Design review of a minibinder against Deinococcus NrdI

The target was the class Ib ribonucleoside-diphosphate reductase assembly flavoprotein NrdI from Deinococcus.

Target sequence: MLQLVYDSMTGNVRRFAGLVAREVGDIDLLDARQQSPQREFLLLTYTFGTGEVPASTRQFLHSHAPLLRGVVASGSFHWGKNFARAADLIAAEHHVPIVAKLNKGGTGADRERVVAWLREQENGQPRLPPAEPWRRTHGTLD

Starting binder sequence: QSPEYDEGERFIELVLRRVFPNDPARFEAALNDPDLRERVFDMLEDTDPGLYLEIVDEFRRRQ

This is the structural model for those sequences.
């Protein structure tokens, strides 16, 4: 199972991450500001200012990007095309999927999407190694 | 902690000083209550986004 790492300023992301971890039931929940991941992880972060990656998140990823497998970011619909733009910037730089963009603390539908994605990562490993996991070889190695 | 990890707390303090400039009791309450801070930020972004942008610009100038 991937680890779940959050970076939170006001509590929105921390609370959402806690709800996801509770529903998954068997996942490590780490605070990016105090803990280091020890294996592949999903990052839950926020958008600073008008569409920036938080400085703490940038520092965390400088050290841990090779283990990053996906990103969730919060924002506010008020900002239009800059809504949750931290997810776009991280996904573009590190070539990982955006799993969800949250308006503020997110919704139950957002939580269900993230939980489903995490469970798919658990179930996606082949029993025999070259079974071409659908998500990693889409369009390139079949 | 490095300055990058303190960014959020410095920003929170600036926001709370601007939202509660004459109410030290509410400033202190929000400073010490993460749930109250969250509600203040949500309300500010929704009802006074211009003030939020001014605070962001002020914060960037102090960096």
């Amino acid at each position: 199972m991937l680890q779940l790492v959050y970076d939170s300023m006001t509590g929105n992301v921390r609370r959402f991450a806690g709800l996801v971890a509770r529903e998954v039931g068997d996942i490590d929940l780490l605070d990016a500001r105090q803990q280091s991941p020890q294996r592949e992880f999903l990052l839950l972060t926020y958008t600073f200012g008008t569409g920036e990656v938080p400085a703490s998140t940038r520092q965390f990823l400088h050290s841990h990007a090779p283990l990053l497998r996906g990103v969730v970011a919060s924002g506010s619909f008020h900002w239009g095309k800059n809504f949750a733009r931290a997810a776009d910037l991280i996904a573009a730089e590190h070539h990982v999927p955006i799993v969800a963009k949250l308006n503020k603390g997110g919704t139950g539908a957002d939580r269900e999407r993230v939980v489903a994605w995490l469970r798919e990562q658990e179930n996606g490993q082949p029993r025999l190694p070259p079974a071409e996991p659908w998500r990693r070889t889409h369009g390139t190695l079949d | 902690q490095s300055p990058e990890y303190d960014e959020g707390e410095r920003f929170i303090e600036l926001v709370l000083r601007r939202v509660f400039p004459n109410d030290p009791a509410r400033f202190e309450a929000a400073l010490n209550d993460p749930d109250l801070r969250e509600r203040v930020f949500d309300m500010l972004e929704d009802t006074d986004p211009g003030l939020y942008l001014e605070i962001v610009d002020e914060f960037r100038r102090r960096q």

All structures and binding changes described here were computed from modelled interfaces, and none was measured.

The first candidate was Y5F+E7R+Y52F. In binder helix 1, Tyr5 lay against the target's Arg33, Ser56 and Gln59, while Glu7 touched target Phe48 and hydrogen-bonded to the backbone of Ala55. In helix 4, binder Tyr52 rested on target Trp79. Predicted binding was reduced, and the starting design remained the parent. The complex could not be modelled with confidence. Reversing the charge at position 7 was a plausible cause, but its effect could not be separated from the loss of the two hydroxyl groups.

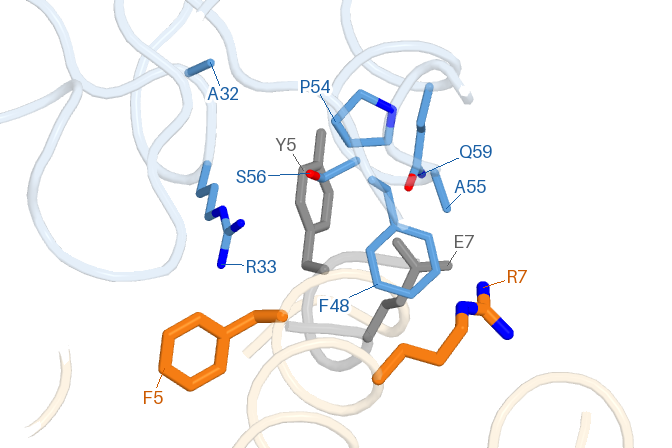
Y5F and E7R overlaid on the parent's pose near target Arg33, Phe48, Ala55, Ser56 and Gln59, with old side chains gray, new ones orange and target residues blue. In every panel, a dashed line is a polar contact in that particular model; the text follows the consensus of the predictions, so the two can differ.

Y5V+G8E+E38R replaced binder Tyr5 again, along with Gly8, which grazed target Met9, and Glu38 in helix 3, which touched target Asn12 and formed a salt bridge with Arg15. Predicted binding was essentially unchanged, so the parent stayed. Val5 kept only the contact with target Arg33. Glu8 reached the target's Met9, Arg33 and Tyr46, and Arg38 lay on target Thr10 and Asn12, near the like charge of Arg15. Binder Glu7 lost its hold on target Phe48 and Ala55, so gains and losses may have cancelled.

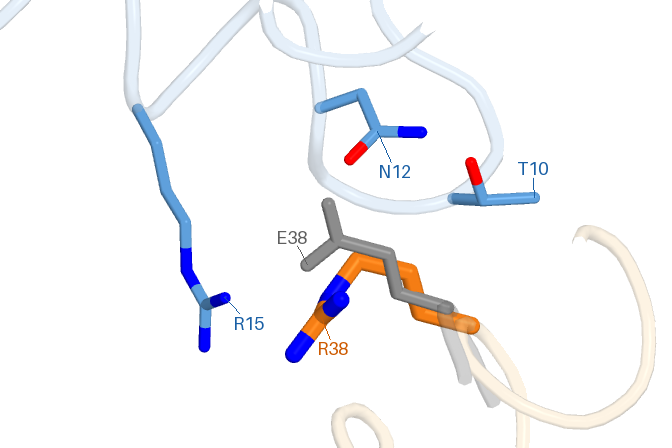
E38R beside target Thr10, Asn12 and Arg15.

G8E was then made alone, placing a long acidic side chain where helix 1 passed close to target Met9. This candidate was predicted to bind worse and was dropped. No reliable bound arrangement emerged to explain the result, although a glycine facing the target may leave little room for anything larger.

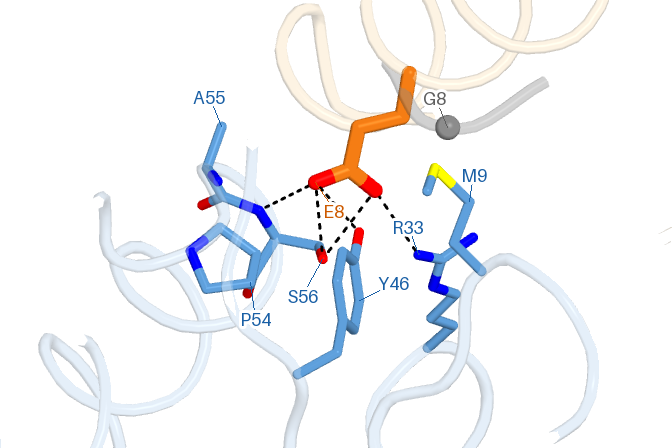
G8E among target Met9, Arg33, Tyr46 and Ser56.

Y5Q+Y52T exchanged two binder tyrosines for smaller polar residues, one against target Arg33, Ser56 and Gln59 and the other against target Trp79. The pair reduced predicted binding and was not kept. The binder's placement became uncertain. Losing broad aromatic surfaces at two separate patches probably cost packing, though neither mutation could be blamed individually.

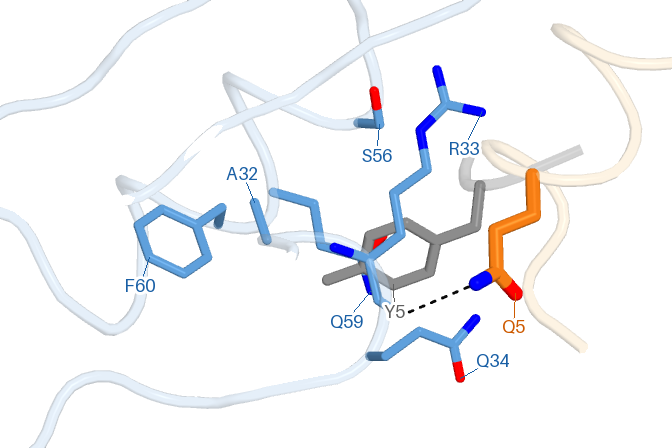
Y5Q near target Arg33, Ser56, Gln59 and Phe60.

V56Y enlarged a valine in binder helix 4 that sat on target Gly49. Predicted binding stayed about level, and the parent was retained. The tyrosine extended to target Phe48 and hydrogen-bonded to Glu52, but binder Glu7 now lay close to that same target glutamate. The added contacts brought no clear benefit in this background.

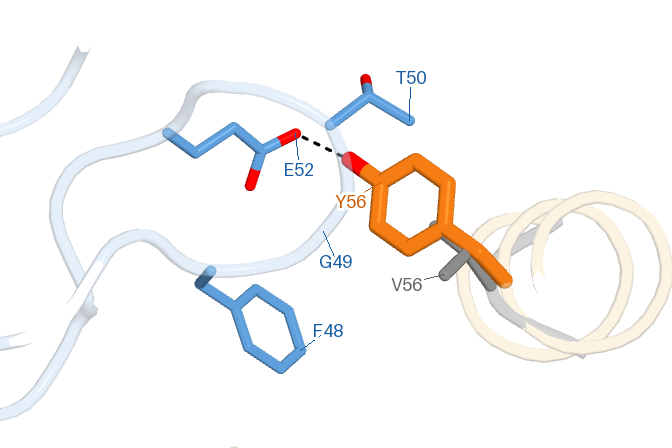
V56Y at the target loop containing Phe48, Gly49, Thr50 and Glu52.

E4D+E45Q+L53P altered three binder helices. Glu4 had touched target Ala55, Glu45 had brushed target Ser76, His78 and Trp79, and Leu53 had leaned on target Trp79. The candidate was predicted to bind worse and was set aside. It gave no trustworthy model of the complex. Proline was the natural suspect, since it lacks the backbone hydrogen-bond donor a helix needs, but it was not tested alone.

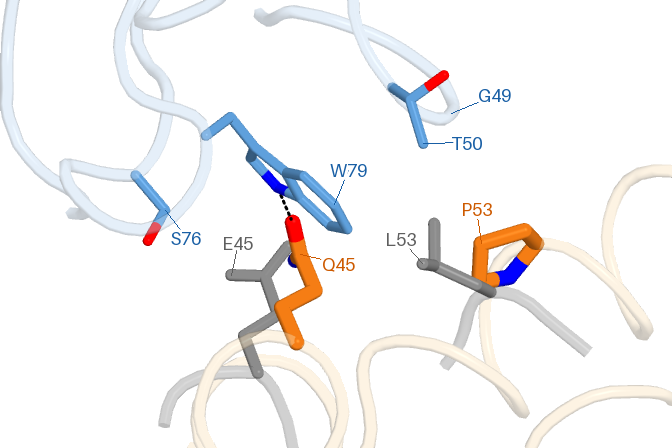
E45Q and L53P near target Gly49, Thr50, Ser76 and Trp79.

P34E+E38R+D42N changed one face of binder helix 3. Pro34 had scarcely reached target Thr10, Glu38 had engaged target Asn12 and Arg15, and Asp42 had touched target Lys104. Predicted binding improved, and this candidate became the parent. Glu34 formed a salt bridge with target Arg14 and touched Gly11. Arg38 lay across target Gly11 and Asn12, and Asn42 hydrogen-bonded to target Asn12 while still touching Lys104. Together these contacts apparently outweighed the loss of the salt bridges from binder Asp35 and Glu38 to target Arg15, as well as the new positive charge beside it.

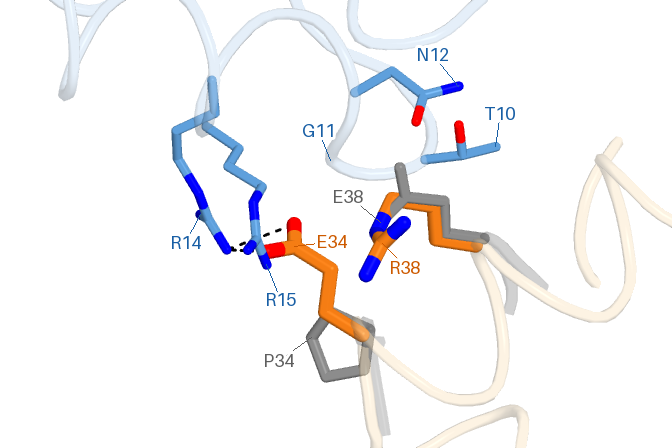
E38R and P34E along target Thr10, Gly11, Asn12, Arg14 and Arg15.

G8E+I12V changed two helix 1 residues facing target Met9, which Gly8 skimmed and Ile12 packed against. Predicted binding was reduced, and the parent stood. Val12 preserved its contact, while Glu8 gained a salt bridge to target Arg33 and hydrogen bonds to Tyr46 and Ser56. However, binder Glu7 came away from target Phe48 and Ala55, suggesting that the new glutamate made its bonds at its neighbor's expense.

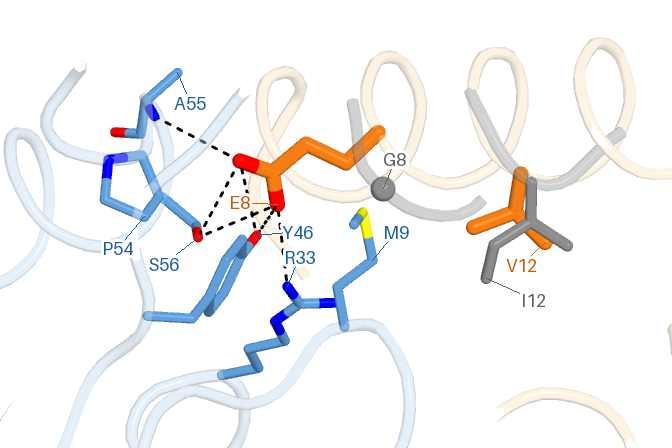
G8E and I12V near target Met9, Arg33, Tyr46 and Ser56.

F59Y added a hydroxyl to the helix 4 ring that rested on target Phe48. The result was predicted to bind worse and was discarded. Tyr59 still met target Phe48, but binder Glu7 again lost its contacts with target Phe48 and Ala55. The hydroxyl may have crowded the spot where the two binder helices converged on the target.

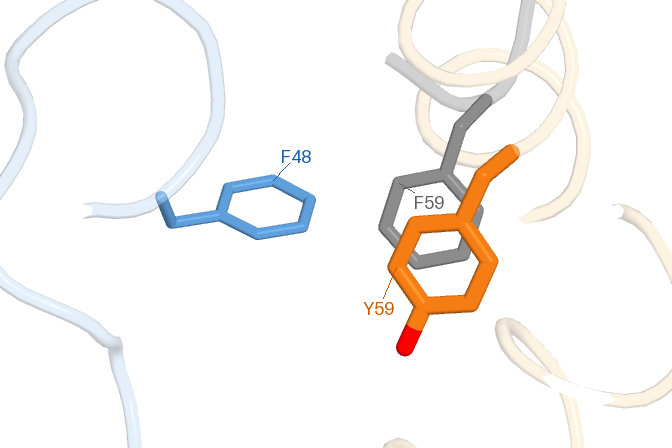
F59Y against target Phe48.

V56Y returned on the parent with the altered helix 3, where binder Val56 still touched target Gly49. This time predicted binding improved, and the mutation was carried forward. Tyr56 covered target Phe48, Gly49 and Glu52 and hydrogen-bonded to the last of these, while binder Arg60 gained contact with target Phe48. Binder Glu7 again sat near target Glu52. The fuller packing around this loop might account for the difference from the earlier attempt, though the contacts showed no direct link to helix 3.

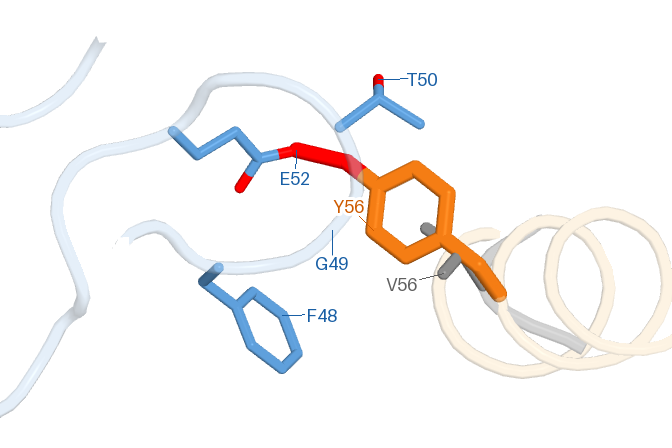
V56Y beside target Phe48, Gly49, Thr50 and Glu52.

I12V alone trimmed a methyl group from the helix 1 residue lying on target Met9. The candidate was predicted to bind better and took over as parent. Val12 kept that contact, and binder Glu4 gained a hydrogen bond from its backbone to that of target Ser56. The smaller side chain perhaps let helix 1 settle closer. This also pointed to G8E as the liability in G8E+I12V, although the parents differed.

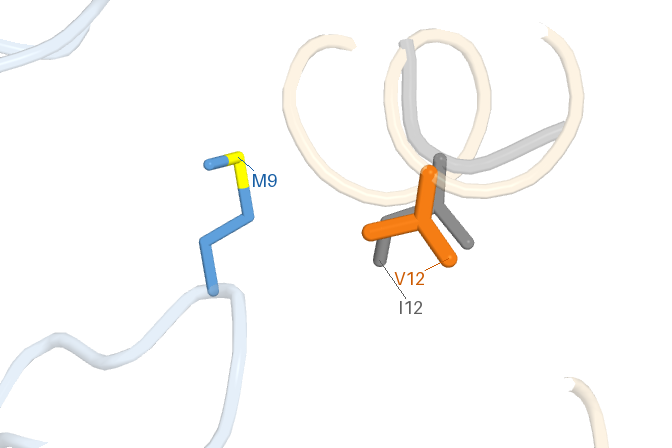
I12V next to target Met9.

G8E+M43A replaced binder Gly8, now in light contact with target Met9 and Tyr46, and binder Met43, a helix 3 residue with no consistent target partner. Predicted binding fell sharply, and both mutations were rejected. Glu8 bonded to the target's Arg33, Tyr46, Ser56 and Ala55 backbone, while Ala43 stayed out of contact. Yet binder Glu4 lost its backbone bond to target Ser56, Tyr5 left target Gln59, and Glu7 left target Phe48. Glu8 seemed to displace helix 1, though an effect of M43A on the binder's fold could not be excluded.

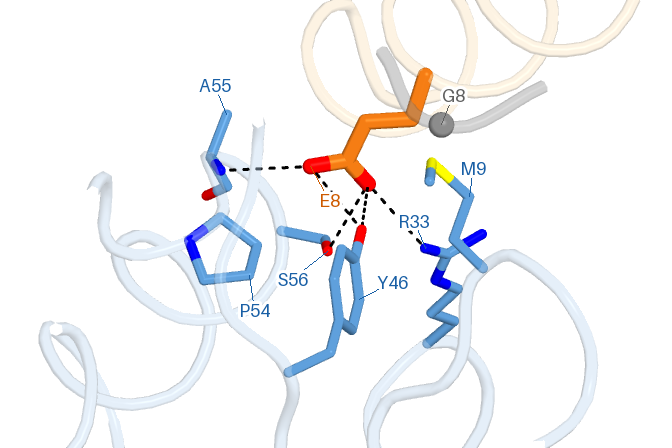
G8E with target Met9, Arg33, Tyr46, Ala55 and Ser56.

E7M put a nonpolar side chain in place of binder Glu7, which touched target Phe48 and Ala55, hydrogen-bonded to the Ala55 backbone and sat near the like charge of Glu52. It was predicted to bind far worse and was not adopted. Met7 made only glancing contact with target Phe48 and Ala55, and binder Glu4, Tyr5 and Arg60 lost interactions too. The carboxylate's hydrogen bond probably anchored this region and was worth more than relief from the nearby repulsion.

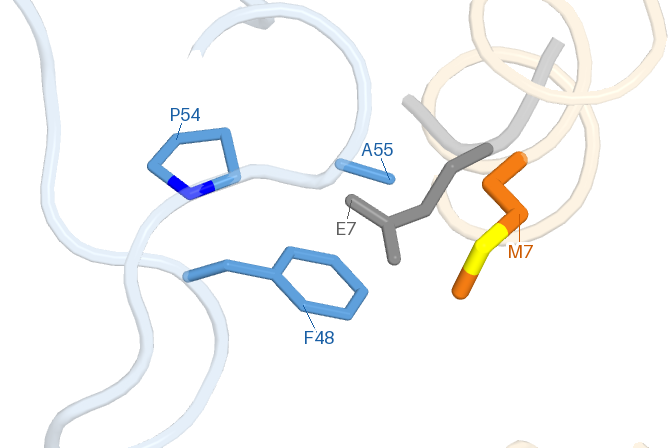
E7M near target Phe48, Pro54 and Ala55.

R38T shortened binder Arg38, which shared a backbone hydrogen bond with target Thr10 and lay along Gly11, Asn12 and the similarly charged Arg15. There was little change in predicted binding, so the parent kept its arginine. Thr38 hydrogen-bonded to target Arg15 and the Thr10 backbone. Binder Asp35 regained its salt bridge to target Arg15, and binder Glu9 and Arg37 found polar partners, but the backbone bond from Glu4 to target Ser56 disappeared. The new polar contacts appeared to be an even trade for what was lost.

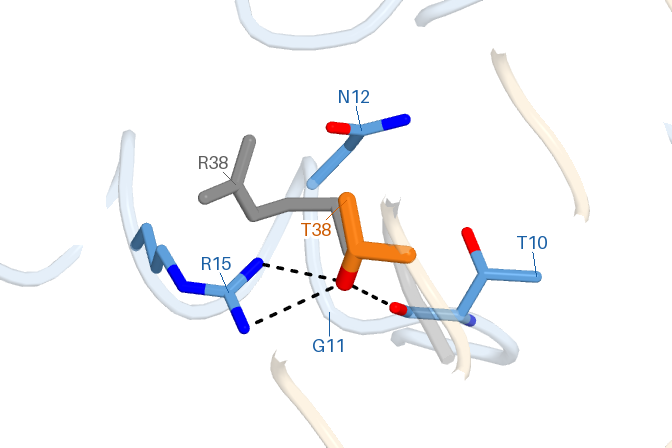
R38T beside target Thr10, Gly11, Asn12 and Arg15.

L36V+E45I changed two residues in binder helix 3. Leu36 had no lasting contact with the target, and Glu45 hydrogen-bonded through its backbone to target His78. Predicted binding was improved, and both mutations entered the parent. Ile45 kept the backbone bond and added packing against target His78, binder Asp46 gained packing against target Lys104, and Val36 remained off the interface. A nonpolar side chain plausibly suited the histidine ring better than a carboxylate, but an indirect contribution from L36V remained possible.

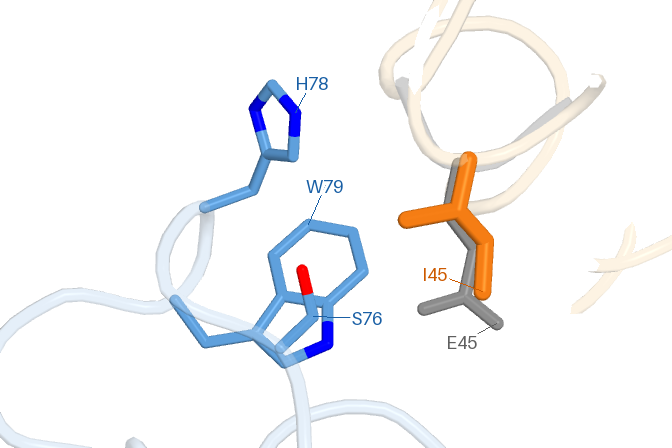
E45I near target Ser76, His78 and Trp79.

S2T+E34A altered binder Ser2, in the N-terminal loop and by now without a stable target contact, and binder Glu34, which touched target Gly11 and paired with Arg14. Predicted binding was greatly reduced, leaving the parent in place. Thr2 found no partner either, and Ala34 only skimmed target Thr10 and Gly11. Loss of the salt bridge was the likeliest explanation, although E34A was not isolated.

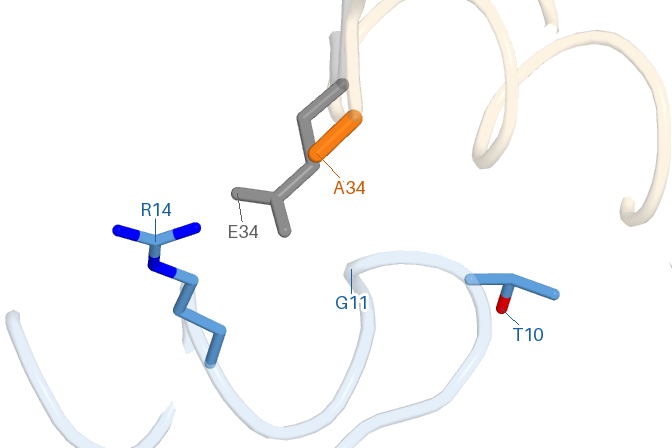
E34A next to target Thr10, Gly11 and Arg14.

G8E+T47N+D57E combined the mutation of binder Gly8, close to target Met9 and Tyr46, with changes at Thr47 in binder helix 3 and Asp57 in helix 4, neither of which engaged the target. The candidate was predicted to bind far worse and was dropped. Asn47 and Glu57 remained uninvolved. Glu8 contacted target Arg33, Tyr46, Phe48, Ala55 and Ser56, while binder Glu7 lost its packing on target Phe48 and its bond to Ala55, and binder Glu4 lost its backbone bond. Glu8 again seemed to compete with Glu7 for the same patch.

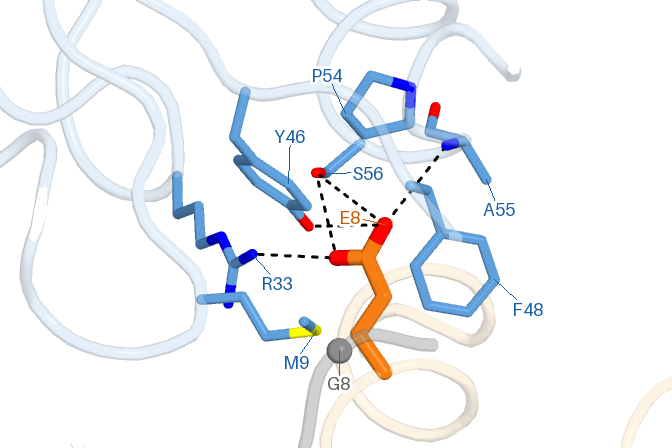
G8E amid target Arg33, Tyr46, Phe48, Ala55 and Ser56.

S2A+Y5R+R38H replaced the binder's unengaged Ser2, its Tyr5 against target Arg33, Ser56 and Gln59, and its Arg38 along target Thr10, Gly11, Asn12 and Arg15. A large reduction in predicted binding followed, and the parent was retained. His38 packed against and hydrogen-bonded to target Asn12 and Arg15, and binder Asp35 recovered its salt bridge. Ala2 and Arg5, however, held no steady contacts, and binder Glu4 detached from target Ala55, Ser56 and Gln59. Repulsion between Arg5 and target Arg33 may have lifted the start of helix 1, though the three effects were not separated.

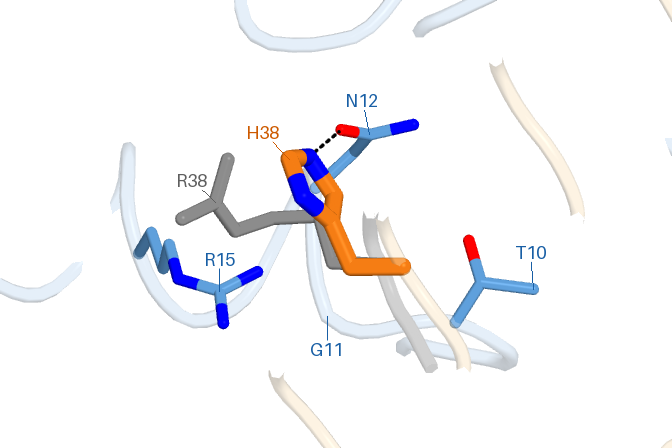
R38H beside target Thr10, Gly11, Asn12 and Arg15.

The best design carried I12V+P34E+L36V+E38R+D42N+E45I+V56Y. It was predicted to bind far better than the starting design, and its interface was modelled with confidence.

Final binder sequence: QSPEYDEGERFVELVLRRVFPNDPARFEAALNDEDVRRRVFNMLIDTDPGLYLEIYDEFRRRQ

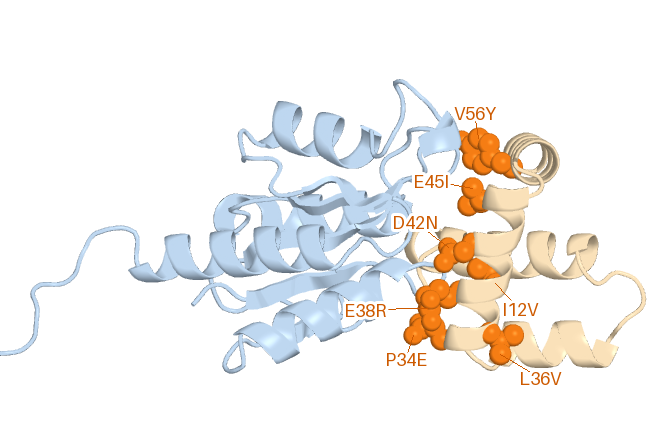
The whole final complex, with the target pale blue, the binder pale orange and the side chains that differ from the start shown as orange spheres.

The predictions favored a closely seated binder helix 1, with Glu4 and Tyr5 around target Ser56 and Gln59, Glu7 bonded to the target's Ala55 backbone, and nonpolar Phe11 and Val12 on target Met9. On helix 3, they favored an acid at position 34 facing target Arg14, Asn42 bonded to target Asn12, a nonpolar Ile45 against target His78, and Asp46 paired with target Lys104, although the mutations among these were tested only in groups. Position 38 accepted arginine or threonine about equally. On helix 4, binder Pro49, Tyr52 and Leu53 covered target Trp79, while aromatic Tyr56 and Phe59 and basic Arg60 enclosed the target loop from Phe48 to Glu52.

The predictions argued against glutamate in place of binder Gly8, methionine in place of Glu7 and tyrosine in place of Phe59. Less directly, they disfavored arginine at position 5, loss of the acid at 34 and proline at 53. Extra polar contacts did not reliably improve predicted binding, and no candidate that cost binder Glu7 its place against target Phe48 was predicted to bind better.